Near the middle of this binding site sits a glycine, which has no side chain and so leaves its backbone open to a partner. It belongs to a DUF3168 domain-containing protein from Streptomycetaceae, the target of this nanobody design.

Target sequence: MRIDPVAVVFAFLSARKDLAGHVTGDLVGREPSETTIYLEHAGGHRVVRDRMDRADITYQVYAEDRSVAAELAYRVREALLEELPGRAVGEALVLDAAEAISPRYFPDTTSREHTYQGEVTVFITDS

Starting nanobody: QVQLVESGGGSVQAGGSLRLSCAASGVTLSISHLGWFRQAPGKQREFVAAIKSKDGKSYYADSVKGRFTITRDNAKNTMYLQMDSLKPEDTAVYYCNAQDIKESPYDGSYWGQGTQVTVSS

Computed backbone of the complex, before any changes:
């Protein structure tokens, strides 16, 4: 059975209290005033070599205050790059993480929200 | 409580070899793996190699495949990293790591103090 890398990252970030209330994989029902860390699978092919999966995960942080969005994006970055490697999360062992895209500002021209977006590559096997 | 102590670091010329050791105490059946990570100055810590407790399978970063070999001596609770054909790019502090799957991801993560490896051209 394949490991869902978005679910792995979701569970990991949800274990960190300063992030837990903000993390979602689904924007349905979200209000623009809700500070949000949105995770999605950006692609990356699942190469089942030596039973290790590679996945690219984007994180998008929305907030009404730009400095809040930026700060949270860098906290997510720190958690994924410096804390996640070498840990088991549920049925997954996360062997490595590498930065694909550093957090950068991505304005939403249709709302008053500020968005920072980054991307990490994670390397996962069964635990 | 798991405790990890690295040894075997040092200075070596390019093309040389070193063997790192990680002595583990307090290891239980709930430990998912033993692994090696490294961090060069100004760089992010990166994965080097790991050996899974469940099935003994080894995993390597692409940059070290074919040059490094991870092994485990269960009788001594010691993990080894044999590093051959060393390059200046391998210069870093090497850390051993373990995770206890009965703990939360944050509380069950264990790391050694690090051992310096320096490879001269």
């Amino acid at each position: 059975m394949r490991i869902d890398p978005v679910a792995v990252v979701f569970a990991f970030l949800s274990a960190r209290k300063d992030l837990a209330g903000h993390v979602t994989g689904d924007l349905v029902g979200r209000e623009p005033s809700e500070t949000t860390i949105y995770l999605e699978h950006a692609g990356g092919h699942r190469v089942v070599r030596d039973r290790m999966d590679r996945a690219d995960i984007t994180y998008q942080v929305y907030a009404e205050d730009r400095s809040v969005a930026a700060e949270l994006a860098y906290r997510v970055r720190e958690a994924l790059l410096e804390e996640l490697p070498g840990r088991a999360v549920g049925e997954a062992l996360v062997l490595d993480a590498a930065e694909a895209i550093s957090p950068r500002y991505f304005p939403d021209t249709t709302s008053r929200e500020h968005t920072y977006q980054g991307e990490v590559t994670v390397f996962i096997t069964d635990s | 409580q798991v405790q990890l102590v690295e040894s075997g670091g040092g200075s070596v010329q390019a093309g040389g070899s070193l063997r790192l050791s990680c002595a583990a105490s307090g290891v239980t059946l709930s430990i998912s793996h033993l692994g090696w990570f490294r961090q060069a100055p100004g760089k992010q810590r990166e994965f080097v190699a790991a050996i899974k407790s469940k099935d003994g399978k080894s995993y390597y970063a692409d940059s070290v495949k074919g040059r490094f070999t991870i092994t485990r001596d269960n009788a001594k609770n010691t993990m080894y990293l044999q590093m051959d054909s060393l390059k200046p790019e391998d210069t870093a502090v090497y850390y051993c790591n373990a995770q206890d799957i009965k703990e939360s991801p944050y509380d069950g993560s264990y790391w050694g103090q690090g051992t310096q490896v320096t490879v001269s051209s």

Every structure and binding change here came from computation, with nothing measured in the lab. Numbering is sequential along each chain, with no antibody scheme.

That glycine, G86, began in contact with the binder's H33, F37 and N97. The binder's CDR3 loop lay against the target's R87 and a helical patch of F12, A15 and R16, while CDR2 reached L95, T125 and D126. Each step mutated the template, meaning the best design so far.

## Step 1: L34->T and I101->P

Binder L34, in CDR1, had no steady target contact, and I101, in CDR3, only grazed the target's A88. After both mutations, the binder was predicted to bind much more tightly, and it became the template.

T34 stayed out of contact, while P101 rested on target G90. Binder H33 traded G86 for E91 and a hydrogen bond to the G90 backbone. Proline may have stiffened the loop in a useful shape, though neither mutation was tested alone.

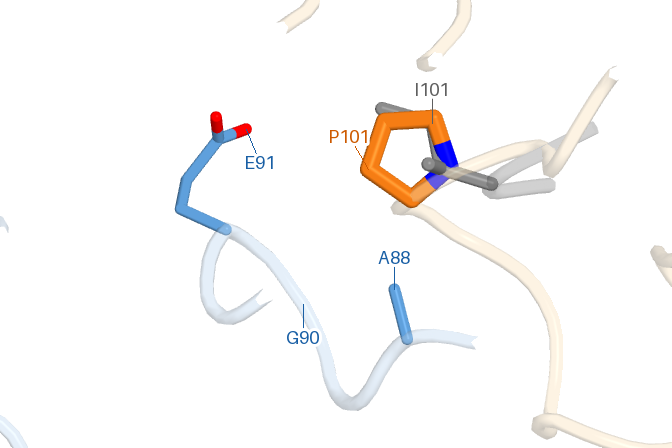
I101->P near target A88, G90 and E91, with the old side chain gray, the new one orange and the target's residues blue. Dashes in these pictures mark polar contacts in a single prediction; the text goes by what most predictions agree on, which may be fewer bonds.

## Step 2: H33->K and N97->H

Binder H33 bonded to target G90 and touched E91 and L93, while N97, in CDR3, hydrogen-bonded to the G86 backbone. The variant fell far short of the template in predicted binding.

It could not be placed reliably on the target. Lost backbone hydrogen bonds are a possible cause, but either mutation could be responsible.

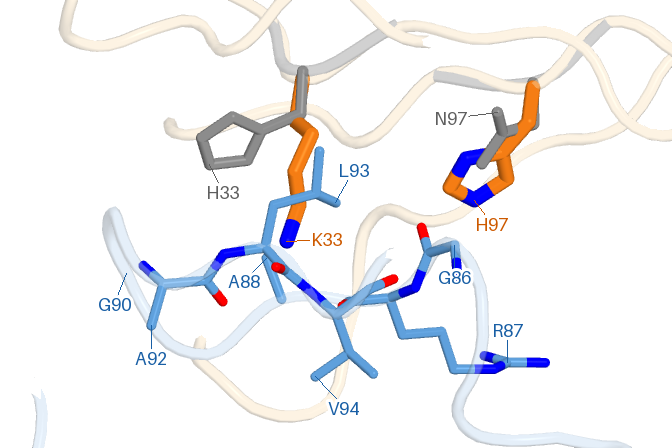
H33->K and N97->H laid onto the earlier pose, with target G86, R87, G90 and L93.

## Step 3: Y59->H and S109->E

Binder Y59, in CDR2, lay against target R51, L95 and T125 and hydrogen-bonded to D126. S109, in CDR3, touched R87. With both mutations in place, modelled binding was far weaker.

No convincing complex emerged. Glutamate might seem a natural partner for R87, but any benefit may have been outweighed by histidine covering less surface than tyrosine.

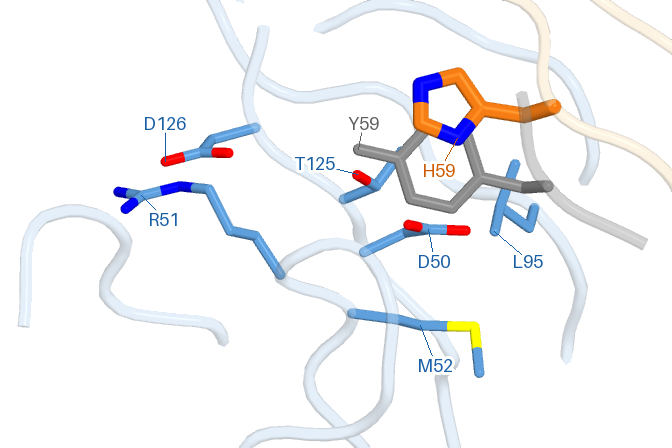
Y59->H with target R51, L95, T125 and D126.

## Step 4: P101->S and Y106->N

Binder P101 touched target G90. Y106, also in CDR3, spread across F12, A15, R16, E83 and R87, hydrogen-bonding to E83. Versus the template, this variant was expected to be much the weaker binder.

Its position on the target was uncertain. Serine is more flexible than proline, and asparagine lacks tyrosine's broad ring, so both loop shape and packing may have suffered.

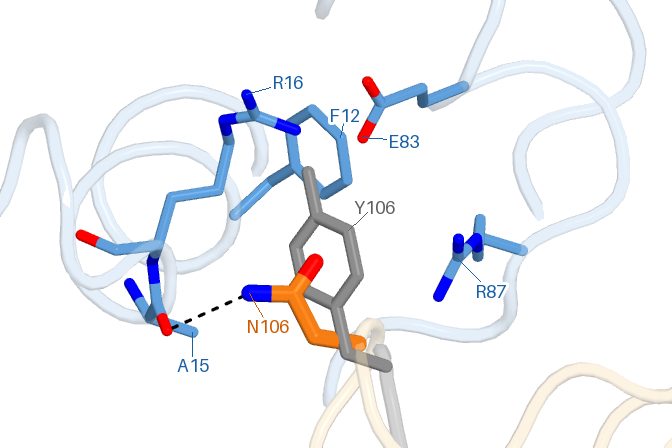
Y106->N with target F12, A15, R16, E83 and R87.

## Step 5: K57->L and S58->T

In the binder's CDR2, K57 brushed target R51 and S58 had no lasting contact. The prediction for the pair was better binding, and both were carried forward.

Neither new residue held a steady contact, so the gain has no direct explanation, although removing a positive charge near R51 may have helped. Elsewhere, binder H33 left G90 and E91 to hydrogen-bond with target S127, and Q44 touched L81.

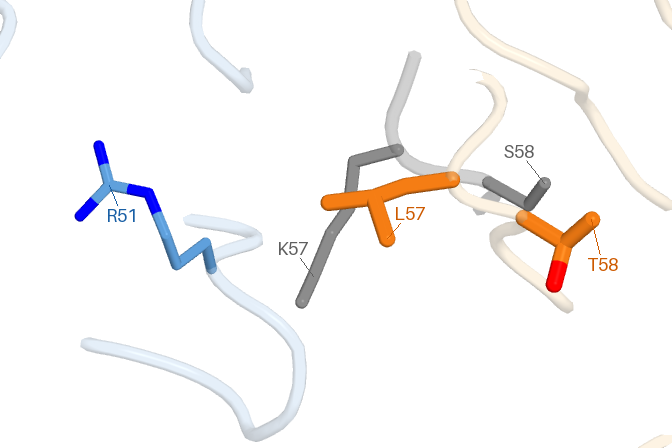
K57->L and S58->T with target R51.

## Step 6: K52->R and Q99->N

Binder K52, in CDR2, touched target T125 and held D126 by a salt bridge and a backbone hydrogen bond. Q99, in CDR3, lay against R87 and A88. In computed binding, the pair was a large step backward.

R52 still hydrogen-bonded to the D126 backbone, but it lost the salt bridge and sat near the target's R51, probably meeting repulsion. N99 added bonds to the G86 and A88 backbone, while binder P105 lost its own to R87.

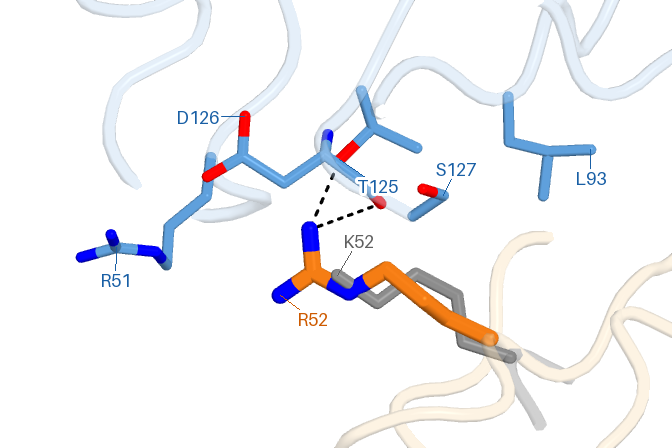
K52->R with target R51, T125 and D126.

## Step 7: Y106->H and S109->P

Binder Y106 covered target F12, A15 and R16, and S109 touched R87. After these mutations, the binder was predicted to bind more loosely.

P109 kept the R87 contact, but H106 had no steady hold, and neighboring P105 came off A15. The smaller, more polar ring probably suited the helical patch less well, though the proline may have contributed.

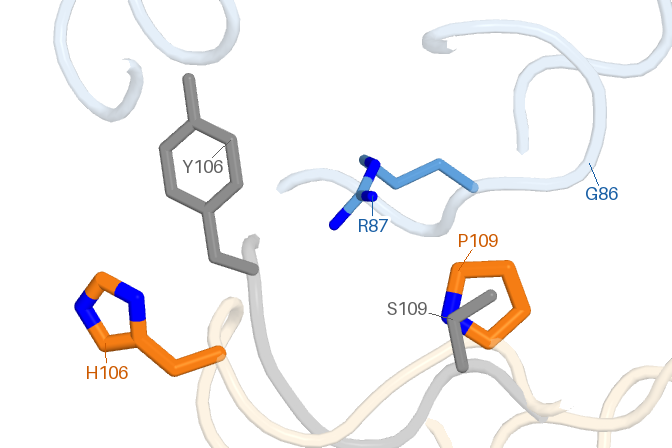
Y106->H and S109->P with target G86 and R87, the old binder laid onto the new pose.

## Step 8: K54->R and Q99->N

Binder K54, in CDR2, just reached target S127, and Q99 rested on R87 and A88. The modelled variant underperformed the template.

R54 only skimmed E91, and N99 again bonded to the G86 and A88 backbone. Binder K65 gained a salt bridge with target D50, but K52 lost its own with D126, and H33 left S127. Those losses may have outweighed the new bonds.

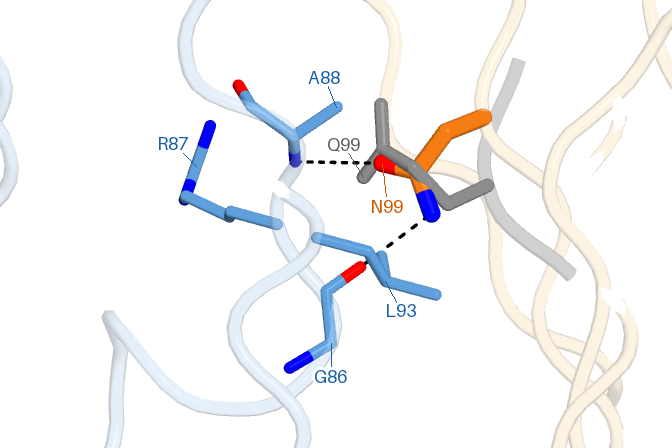
Q99->N with target G86, R87, A88 and L93.

## Step 9: N97->F and Y106->A

Binder N97 now made only faint contact with target G86, while Y106 covered F12, A15 and R16. With both replaced, binding was computed to be weaker than the template's.

F97 settled against G86 and L93, but A106 reached only A15. A methyl group cannot span the patch as a ring does, which likely cost more than F97 could return.

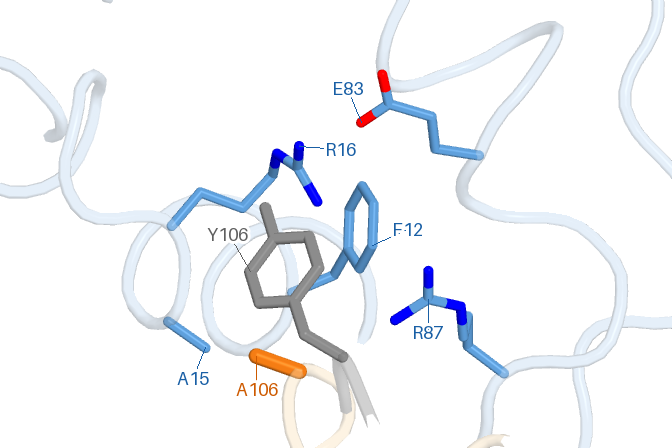
Y106->A with target F12, A15, R16, E83 and R87.

## Step 10: N97->T and P105->I

Binder N97 grazed target G86. P105, in CDR3, touched A15 and made a backbone hydrogen bond to R87. Versus the template, this variant was predicted to be far weaker.

No trustworthy pose was found. Proline may have set the turn that presents Y106, although the threonine's effect cannot be separated out.

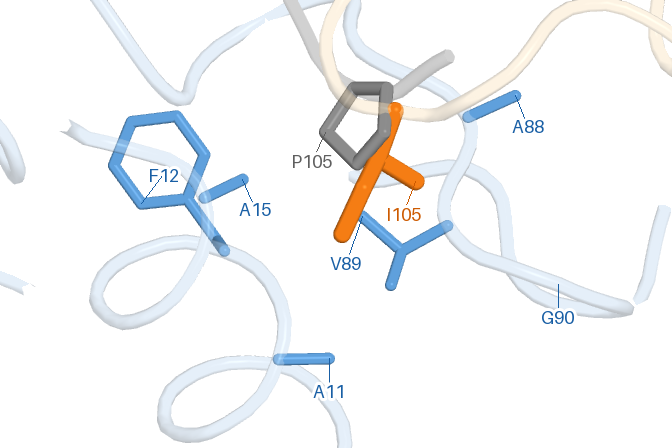
P105->I with target F12, A15, A88 and V89.

## Step 11: Y59->V and N97->A

Binder Y59 contacted target R51, M52, L95 and T125, hydrogen-bonding to the last, while N97 brushed G86. The computed verdict was much worse binding.

The variant had no dependable placement. Valine lacks tyrosine's reach and hydroxyl, making it the likelier culprit, since N97 had little contact to lose.

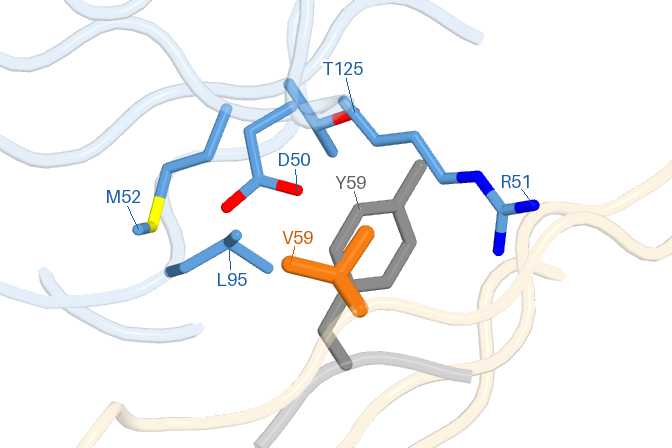
Y59->V with target R51, M52, L95 and T125.

## Step 12: Y106->F and S109->L

Binder Y106 lay on target F12, A15 and R16, and S109 on R87. In predicted binding, the pair was neither a gain nor a loss, and the template stayed.

F106 kept A15 and R16 and made a backbone hydrogen bond to R87, while L109 touched G86 and R87. This suggests that the ring at 106 mattered more than its hydroxyl, unless leucine masked a loss.

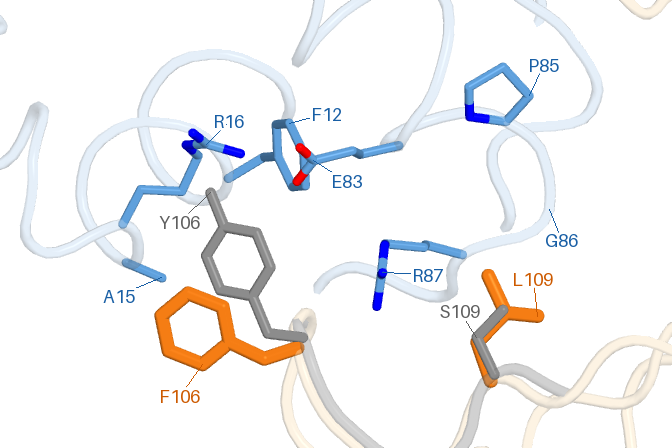
Y106->F and S109->L with target F12, A15, R16, G86 and R87.

## Step 13: Y59->K and N97->K

Binder Y59 spanned target R51, M52, L95 and T125, and N97 sat lightly against G86. After both became lysine, the binder was expected to bind far more loosely.

K59 kept L95 and bonded to the D50 and R51 backbone, but lost M52 and T125. K97 bonded to the backbone of P85 and G86. Since position 97 gained contacts, the missing aromatic ring at 59 was the more plausible cause.

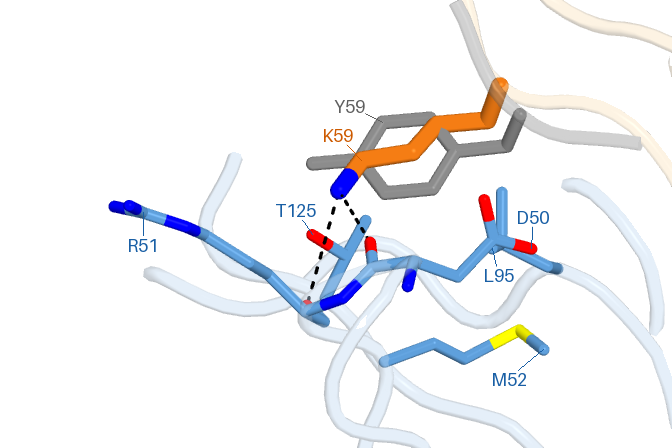
Y59->K with target D50, R51, M52, L95 and T125.

## Step 14: K54->A and N97->K

Binder K54 and N97 had only glancing contacts, with target S127 and G86 respectively. This variant outperformed the template in the prediction and replaced it.

A54 made no steady contact, K97 again bonded to the P85 and G86 backbone, and binder K65 paired with target D50. Lysine's long reach and amino group plausibly suited those open carbonyls, though A54 may share the credit. The result also points to Y59->K as the trouble in step 13.

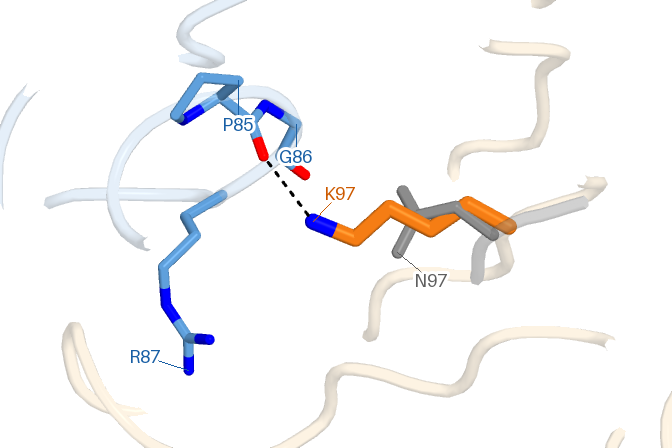
N97->K with target P85, G86 and R87.

## Step 15: A50->L and Q99->W

Binder A50, in CDR2, skimmed target L95, and Q99 rested on R87. With both mutations in place, modelled binding was far weaker than the template's.

The complex could not be modelled with confidence. Both replacements are bulkier, so either may have crowded the interface.

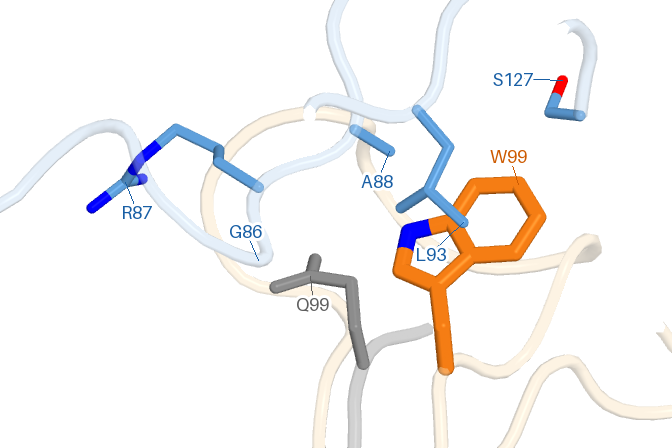
Q99->W with target G86, R87, A88 and L93.

## Step 16: K52->S and Y106->F

Binder K52 touched target L93 and held D126 by its salt bridge and backbone hydrogen bond. Y106 covered F12, A15 and R16. Versus the template, this variant was predicted to be a much poorer binder.

It had no reliable pose. F106 had been tolerated alongside L109 in step 12, so suspicion falls on serine, which is short and has no charge to offer D126.

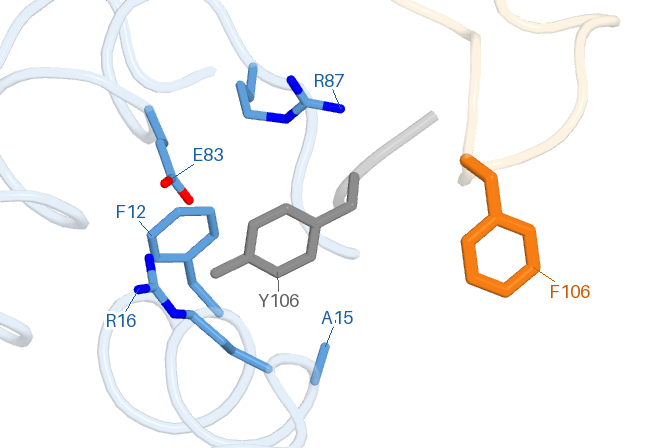
Y106->F laid onto the earlier pose, with target F12, A15 and R16.

## What the target wants

The best design came from step 14 and carried L34->T, K54->A, K57->L, S58->T, N97->K and I101->P. Its interface was confidently modelled, and it was predicted to bind far better than the starting nanobody.

Final nanobody: QVQLVESGGGSVQAGGSLRLSCAASGVTLSISHTGWFRQAPGKQREFVAAIKSADGLTYYADSVKGRFTITRDNAKNTMYLQMDSLKPEDTAVYYCKAQDPKESPYDGSYWGQGTQVTVSS

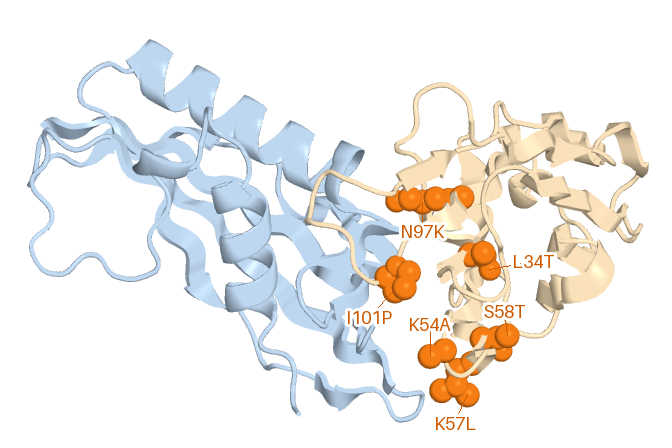
The final complex, with the target pale blue, the binder pale orange and side chains that differ from the start as orange spheres.

Because mutations came in pairs, lessons about single positions are inferences. The predictions favor binder K52 against target D126, Y59 across L95 and T125, and a tyrosine or perhaps phenylalanine at 106 on the helical patch. They favor lysine at 97 for the open backbone of P85 and G86, and prolines at 101 and 105, which may shape CDR3. Binder H33 and Q99 also look worth keeping. The framework's F37, Q44, R45 and F47 contacted the target as well, but were never varied.

The predictions argue against replacing Y59, putting small or more polar residues at 106, or giving up the K52 salt bridge, even for arginine. Adding bulk at 50 and 99 together also fared poorly. Extra hydrogen bonds did not ensure better predicted binding when established contacts were lost along the way.